Candidate binders for a carrier domain-containing protein

The target is a carrier domain-containing protein from Aurantimonas, and the binder is a small helical protein of 93 residues. Every structure and every outcome described here is computed; none has been measured.

Target sequence: MSQSTSEPVATRVIGIVADVLATDSAGLHDDTRAADVEGWDSFALVRMVFAIEEAFPVRFTLAEIEGVDGIAPLIAAVRRKVESAA

Starting binder sequence: SSEGSLLIPPEEARELVGRRRDELAREAEELAERYEDPRERKVARAIRRVARKIRRGEELSEREVRFLQLAMVASYRPEYLEEVLEELEELEQ

A model of the two together, with the target as the first chain:
């Protein structure tokens, strides 16, 4: 299903989001928006970001955190930051 | 932001919303405890005030949501404490 997202970054980010939300990752996709997901509030977003920082060698700025409205921007930010750190 | 689905019986949906509300309030109360410094006590009090609104089922304003988010970020990264204080001043206007 997620051919464009079969790379490790997308799979790992979706897994982290599912873990923070205590839900099955099968219902989450690259284009899932925060507004469409039960339990995705400000605390959940911050927990996701810092869990991602634990899993990847990346750091989010405050502006980046405030701009996150779904899974796609999380994946995109991680890809960019991982590539920049290399 | 704690609106539940109506695909389950109303009493079960109400219980799920209530449980999530209590979890959010407890998280806010735990967050407030991370603000131990005397200069941070007004931040802790404001977080607890918002937590009480959550427990009562009151909707939060956009400023209250932003304040909690900033306070959570600052609990991981203390260099953002000034942003929390500025947001608190705006919240109290």
């Amino acid at each position: 299903m997620s051919q464009s997202t079969s790379e490790p970054v997308a799979t790992r980010v979706i897994g982290i989001v599912a873990d923070v939300l205590a839900t099955d990752s099968a219902g989450l996709h690259d284009d899932t928006r925060a507004a469409d997901v039960e339990g995705w509030d400000s605390f959940a977003l911050v927990r996701m970001v810092f869990a991602i920082e634990e899993a990847f060698p990346v750091r989010f700025t405050l502006a980046e955190i405030e701009g996150v409205d779904g899974i796609a921007p999380l994946i995109a930010a991680v890809r960019r930051k991982v590539e920049s750190a290399a | 932001s704690s609106e539940g689905s109506l695909l389950i019986p109303p009493e079960e949906a109400r219980e799920l919303v209530g449980r999530r509300r209590d979890e959010l309030a407890r998280e806010a109360e735990e967050l407030a405890e991370r603000y131990e410094d005397p200069r941070e006590r007004k931040v802790a009090r404001a977080i607890r005030r918002v937590a009480r609104k959550i427990r009562r089922g009151e909707e939060l304003s956009e400023r209250e949501v932003r304040f909690l988010q900033l306070a959570m970020v600052a609990s991981y990264r203390p260099e953002y404490l000034e942003e929390v204080l500025e947001e608190l001043e705006e919240l109290e206007q």

1. Q: The first candidate makes two edits to the starting binder: E to N at position 27 in helix 2, and L to Y at position 70 in helix 4. How does it fare?
A: It is predicted to bind more weakly than the starting design, which stays the running best. The binder's E27 packs against the target's F43 and forms a salt bridge with its R47; N27 keeps only the packing, probably because it carries no charge. Y70 still rests on the target's L62, but nearby L68 loses F43 and Q69 loses its hydrogen bond to S42. The two edits can't be separated.

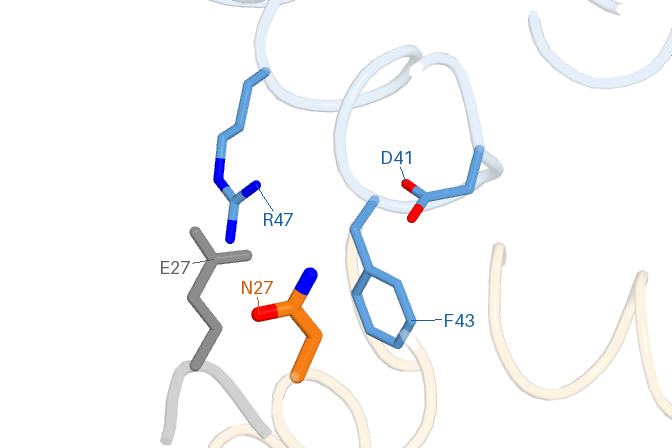
Close-up of E27N with the target's D41, F43 and R47; the old side chain is gray, the new one orange and the target's residues blue. Here and below, any dashes link polar atoms that lie close in one sampled model; the text goes by what most predictions agree on, which may be fewer bonds.

2. Q: Now A to E at position 28 in helix 2, with M to E at position 72 in helix 4. What do two new acids do?
A: The pair is expected to reduce affinity by a wide margin, so the running best is unchanged. In that design A28 sits against the target's F43, and M72 covers F43, V46 and R47. The variant has no reliably modelled position, so its own contacts can't be read. A likely reason is that charged side chains pay a high price for being buried against greasy F43 and V46.

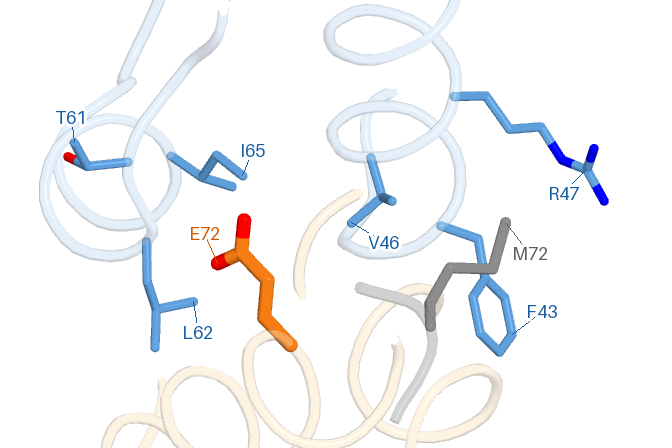
Close-up of M72E, laid onto the earlier design's pose, with the target's F43, V46, R47, T61, L62 and I65.

3. Q: Two helix 2 leucines change next: L to Y at position 24 and L to M at position 31. Is the helix tolerant?
A: This candidate is predicted to bind much worse, and it is dropped. L31 packs on the target's F43, while L24 only brushes D41 and F43. The prediction doesn't settle on a pose for the variant. Tyrosine's extra bulk at position 24 may be hard to fit, but the contacts don't show which edit does the harm.

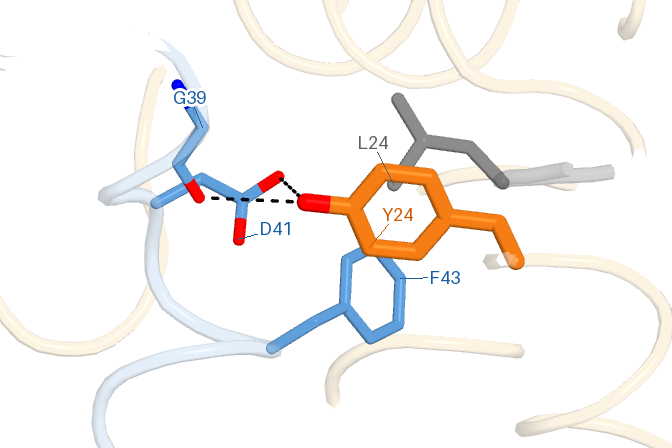
Close-up of L24Y with the target's G39, D41 and F43.

4. Q: In helix 4, L to N at position 68 joins L to N at position 70. What follows from swapping two greasy residues for polar ones?
A: Predicted binding falls sharply, and the running best stands. L68 packs on the target's F43 and L70 on its L62, both greasy partners. Asparagine is polar and probably offers them little, which fits the lack of a dependable pose for this variant.

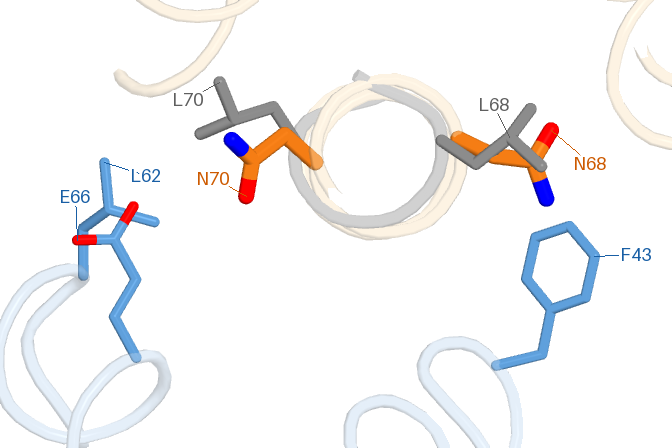
Close-up of L70N and L68N, laid onto the earlier design's pose, with the target's F43, L62 and E66.

5. Q: Here the edits are R to L at position 20 in helix 2 and Y to G at position 76 in helix 4. Can the binder spare these side chains?
A: The candidate is predicted to bind far more weakly and isn't kept. R20 packs on the target's G39 and pairs with the acid D41, a salt bridge leucine can't make. Y76 packs on V46 and F50, and glycine has no side chain to replace it. Either loss could explain why the variant can't be placed with any confidence.

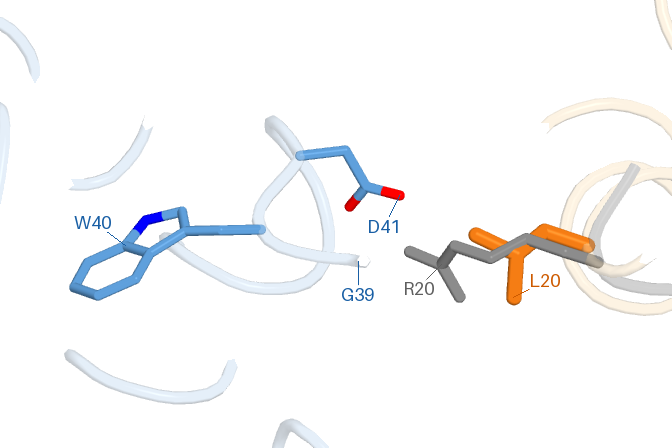
Close-up of R20L, laid onto the earlier design's pose, with the target's G39, W40 and D41.

6. Q: A loop edit, E to L at position 3, comes with L to M at position 70 in helix 4. Does a greasy-for-greasy swap at 70 pass?
A: No: affinity is expected to drop heavily, and the running best remains. E3 has no lasting contact with the target, and L70 packs on L62. Methionine is also greasy, so the contacts don't explain the size of the fall, and the variant's own pose is too uncertain to help.

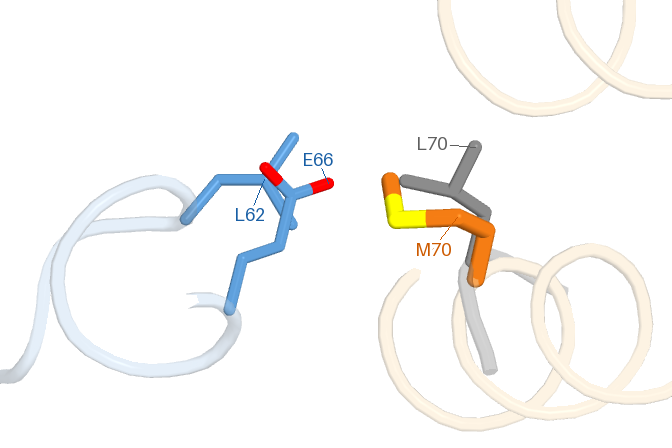
Close-up of L70M, laid onto the earlier design's pose, with the target's L62 and E66.

7. Q: L to I at position 68 and L to V at position 70 keep both helix 4 positions greasy. Is that enough?
A: The candidate is predicted to bind worse, though not drastically so, and is set aside. I68 still packs on the target's F43, but V70 only grazes L62, plausibly because valine is smaller than leucine. Around them, Q69 gains I65 but loses its hydrogen bond to S42, and A28 loses F43.

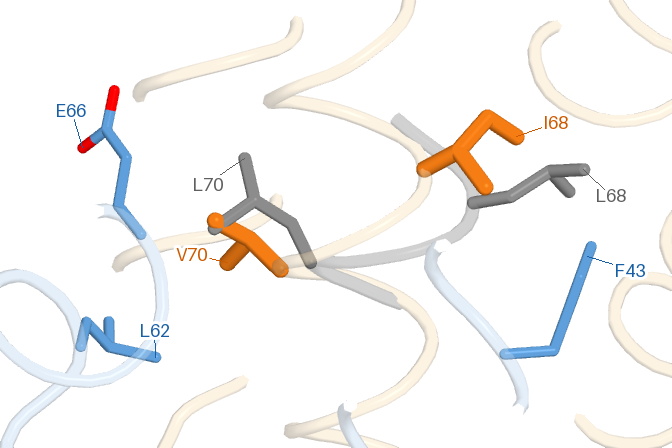
Close-up of L68I and L70V with the target's F43, L62 and E66.

8. Q: S to A at position 2, in a loop, is paired with Q to F at position 69 in helix 4. What happens when Q69 gives up its polar group?
A: This candidate is predicted to bind more tightly and becomes the running best, carrying A2 and F69 forward. Q69 packs on the target's S42 and hydrogen-bonds to it. F69 gives that up and packs on V46, L62, I65 and E66 instead, a mostly greasy group that should suit an aromatic ring. Position 2 has no steady contact before or after, though its share in the gain isn't tested separately.

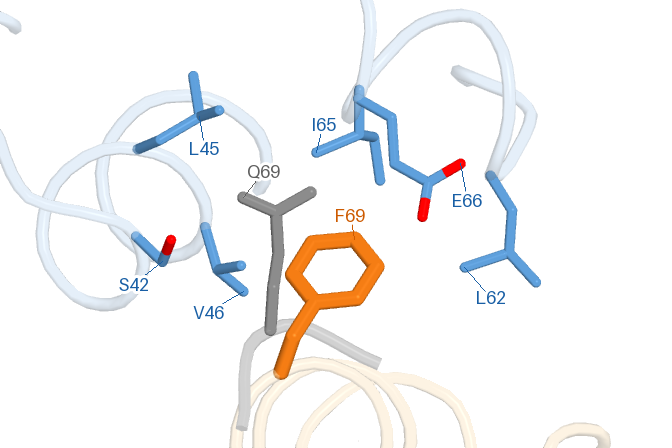
Close-up of Q69F with the target's S42, L45, V46, L62, I65 and E66.

9. Q: Next come E to W at position 12 in helix 1 and R to V at position 77 in a loop. How much rests on them?
A: Binding is predicted to be much weaker, so both edits are discarded. E12 has no steady contact, but R77 packs on the target's F50 and R59, pairs with E53 and hydrogen-bonds to the backbone of F60. Valine has no charge to keep the salt bridge, a probable part of the loss. No trustworthy pose emerges for the variant.

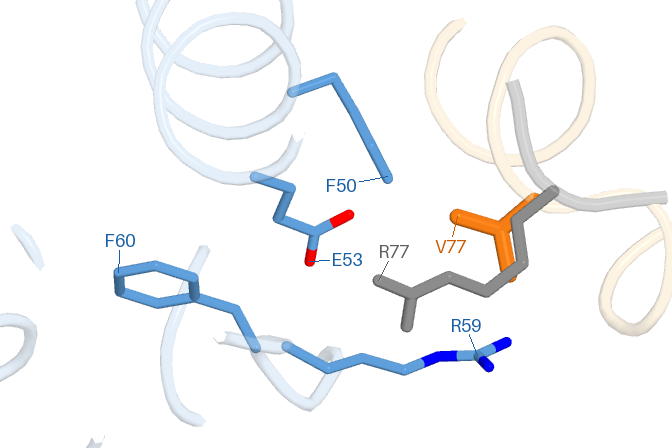
Close-up of R77V, laid onto the earlier design's pose, with the target's F50, E53, R59 and F60.

10. Q: E to Y at position 27 in helix 2 meets Y to K at position 76 in helix 4. Is either exchange accepted?
A: The pair is expected to reduce affinity greatly, and the running best holds. E27 lies uncomfortably close to the target's acidic D41, yet it packs on F43 and pairs with R47; tyrosine can't supply that charge. Y76 packs on V46 and F50, where lysine's charge is probably a poor match. The variant's placement is unresolved.

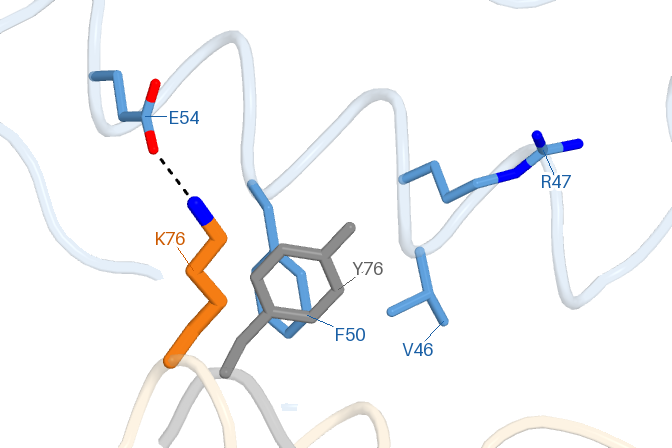
Close-up of Y76K with the target's V46, R47, F50 and E54.

11. Q: I to M at position 8, in a loop, accompanies F to Y at position 69 in helix 4. Does one added hydroxyl matter?
A: The candidate is predicted to bind far worse and is not adopted. Yet Y69 packs on the same target residues as F69 (V46, L62, I65 and E66), and position 8 has no steady contact either way. The contacts don't account for the drop; the hydroxyl's polarity among greasy neighbors is one possible reason.

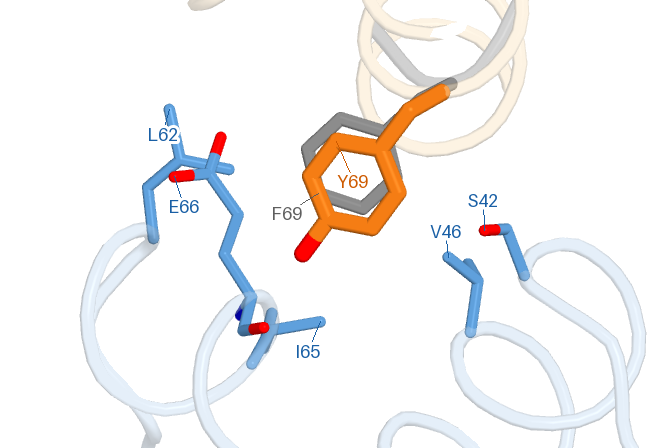
Close-up of F69Y with the target's S42, V46, L62, I65 and E66.

12. Q: The same two positions change again: I to K at position 8 and F to W at position 69. Would a larger ring do?
A: It is predicted to bind much more weakly, leaving the running best as it was. F69 already packs on the target's V46, L62, I65 and E66, and tryptophan may be too big for that space. With no firm pose and a second edit present, this stays a guess.

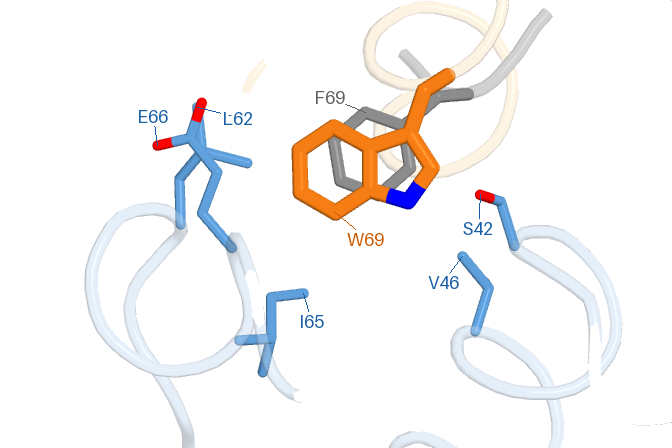
Close-up of F69W with the target's S42, V46, L62, I65 and E66.

13. Q: Two loop edits, E to R at position 3 and L to H at position 16, touch nothing steadily at the start. Can they matter?
A: They can: the candidate is predicted to bind better and becomes the running best, now with R3 and H16. Neither new residue shows a steady contact here, so the contacts don't explain the gain. Exchanging a negative for a positive charge at position 3 may suit a target surface rich in acids.

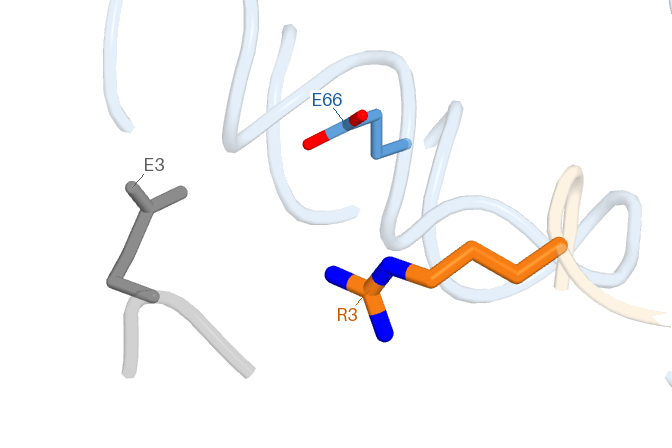
Close-up of E3R, with the old binder laid onto the new pose, and the target's E66.

14. Q: E to I at position 12 in helix 1 and M to I at position 72 in helix 4 both bring in isoleucine. What is the effect?
A: The candidate is expected to enhance affinity, and I12 and I72 join the running best. I12 just reaches the target's A35. I72 keeps F43 and V46, adds S42 and lets go of R47. The whole pose shifts and A28 loses F43, so the gain can't be pinned on one edit; a greasy residue at 72 does fit its greasy neighbors.

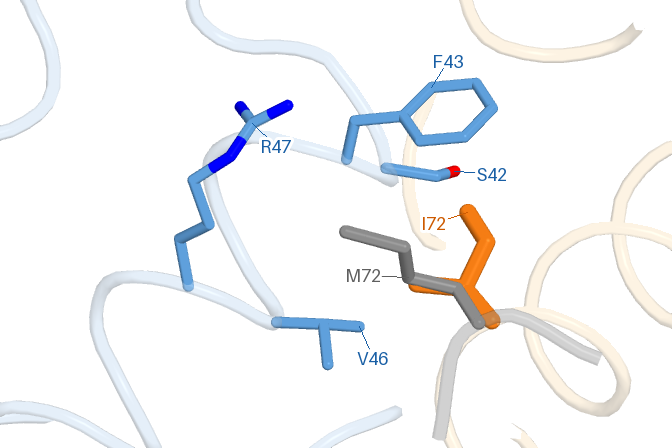
Close-up of M72I with the target's S42, F43, V46 and R47.

15. Q: H to F at position 16, in a loop, is combined with R to S at position 20 in helix 2. Are the polar groups needed?
A: Predicted binding is far worse, and the running best is retained. There, H16 packs on the target's E38 and R20 pairs with D41. F16 hardly meets E38, and S20 touches nothing steadily, being uncharged and much shorter than arginine. The pose also moves, and R77 loses its hydrogen bond to the backbone of F60.

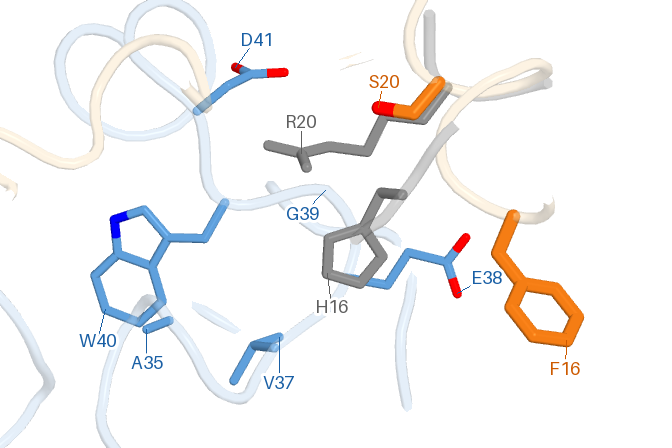
Close-up of R20S and H16F with the target's A35, V37, E38, G39, W40 and D41.

16. Q: R to H at position 3, in a loop, comes with F to Y at position 69 in helix 4. Does tyrosine fare differently in this background?
A: It does not: the candidate is predicted to bind much worse and is rejected. R3 only skims the target's E66 and G67, and H3 loses even that. Y69 again keeps all of F69's contacts, so they don't explain the result, though the hydroxyl may once more be unwelcome.

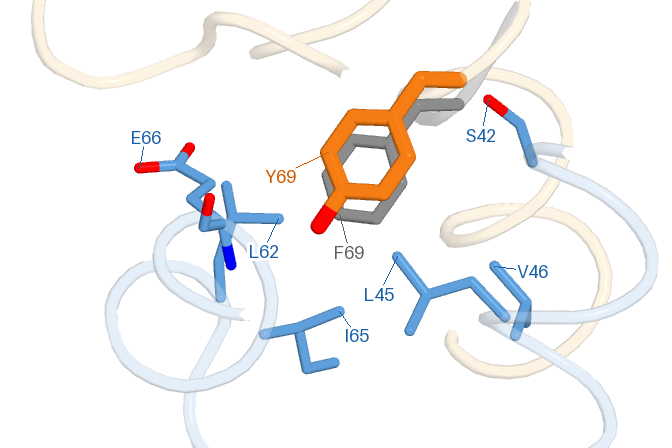
Close-up of F69Y with the target's S42, L45, V46, L62, I65 and E66.

The overall best is the design reached at candidate 14, which carries A2, R3, I12, H16, F69 and I72. It is predicted to bind far better than the starting binder, with a confidently modelled interface.

Final binder sequence: SARGSLLIPPEIAREHVGRRRDELAREAEELAERYEDPRERKVARAIRRVARKIRRGEELSEREVRFLFLAIVASYRPEYLEEVLEELEELEQ

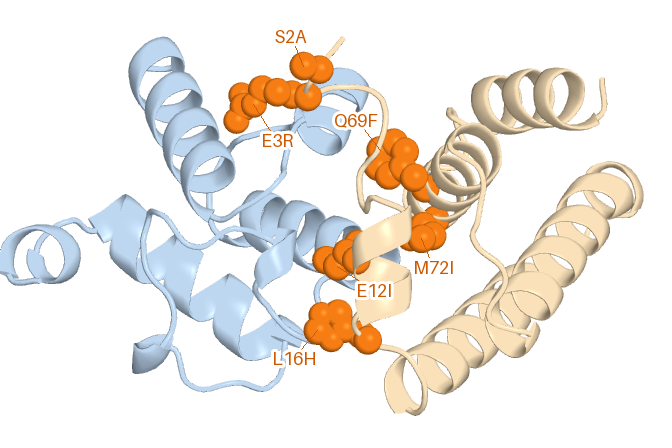
The whole final complex, with the target in pale blue, the binder in pale orange, and the side chains that differ from the start as orange spheres.

What this target wants from a binder

The predictions favor a greasy helix 4 set against the target's F43, V46, F50, L62 and I65. Position 69 does best as phenylalanine: glutamine ranks lower, and candidates with tyrosine or tryptophan fall far behind. Leucine is the best choice seen at 68 and 70, since every candidate that changes either one loses ground, even to other greasy residues. Position 72 accepts methionine or isoleucine, while the candidate with glutamate there does badly. Y76 looks worth keeping, as do L24 and L31 in helix 2.

Around this core, the predictions favor charges that match the target's: R20 for D41, E27 for R47, and R77 for E53. Candidates that lose any of these fare worse. Histidine at 16, beside E38, and arginine at 3 also appear in the best design, on thinner evidence.

What to avoid, then, is acid or amide groups facing the greasy patch, smaller side chains at 70, and neutral replacements for the paired charges. Since every candidate carries two edits, these lessons describe positions in combination, not proven effects of single residues.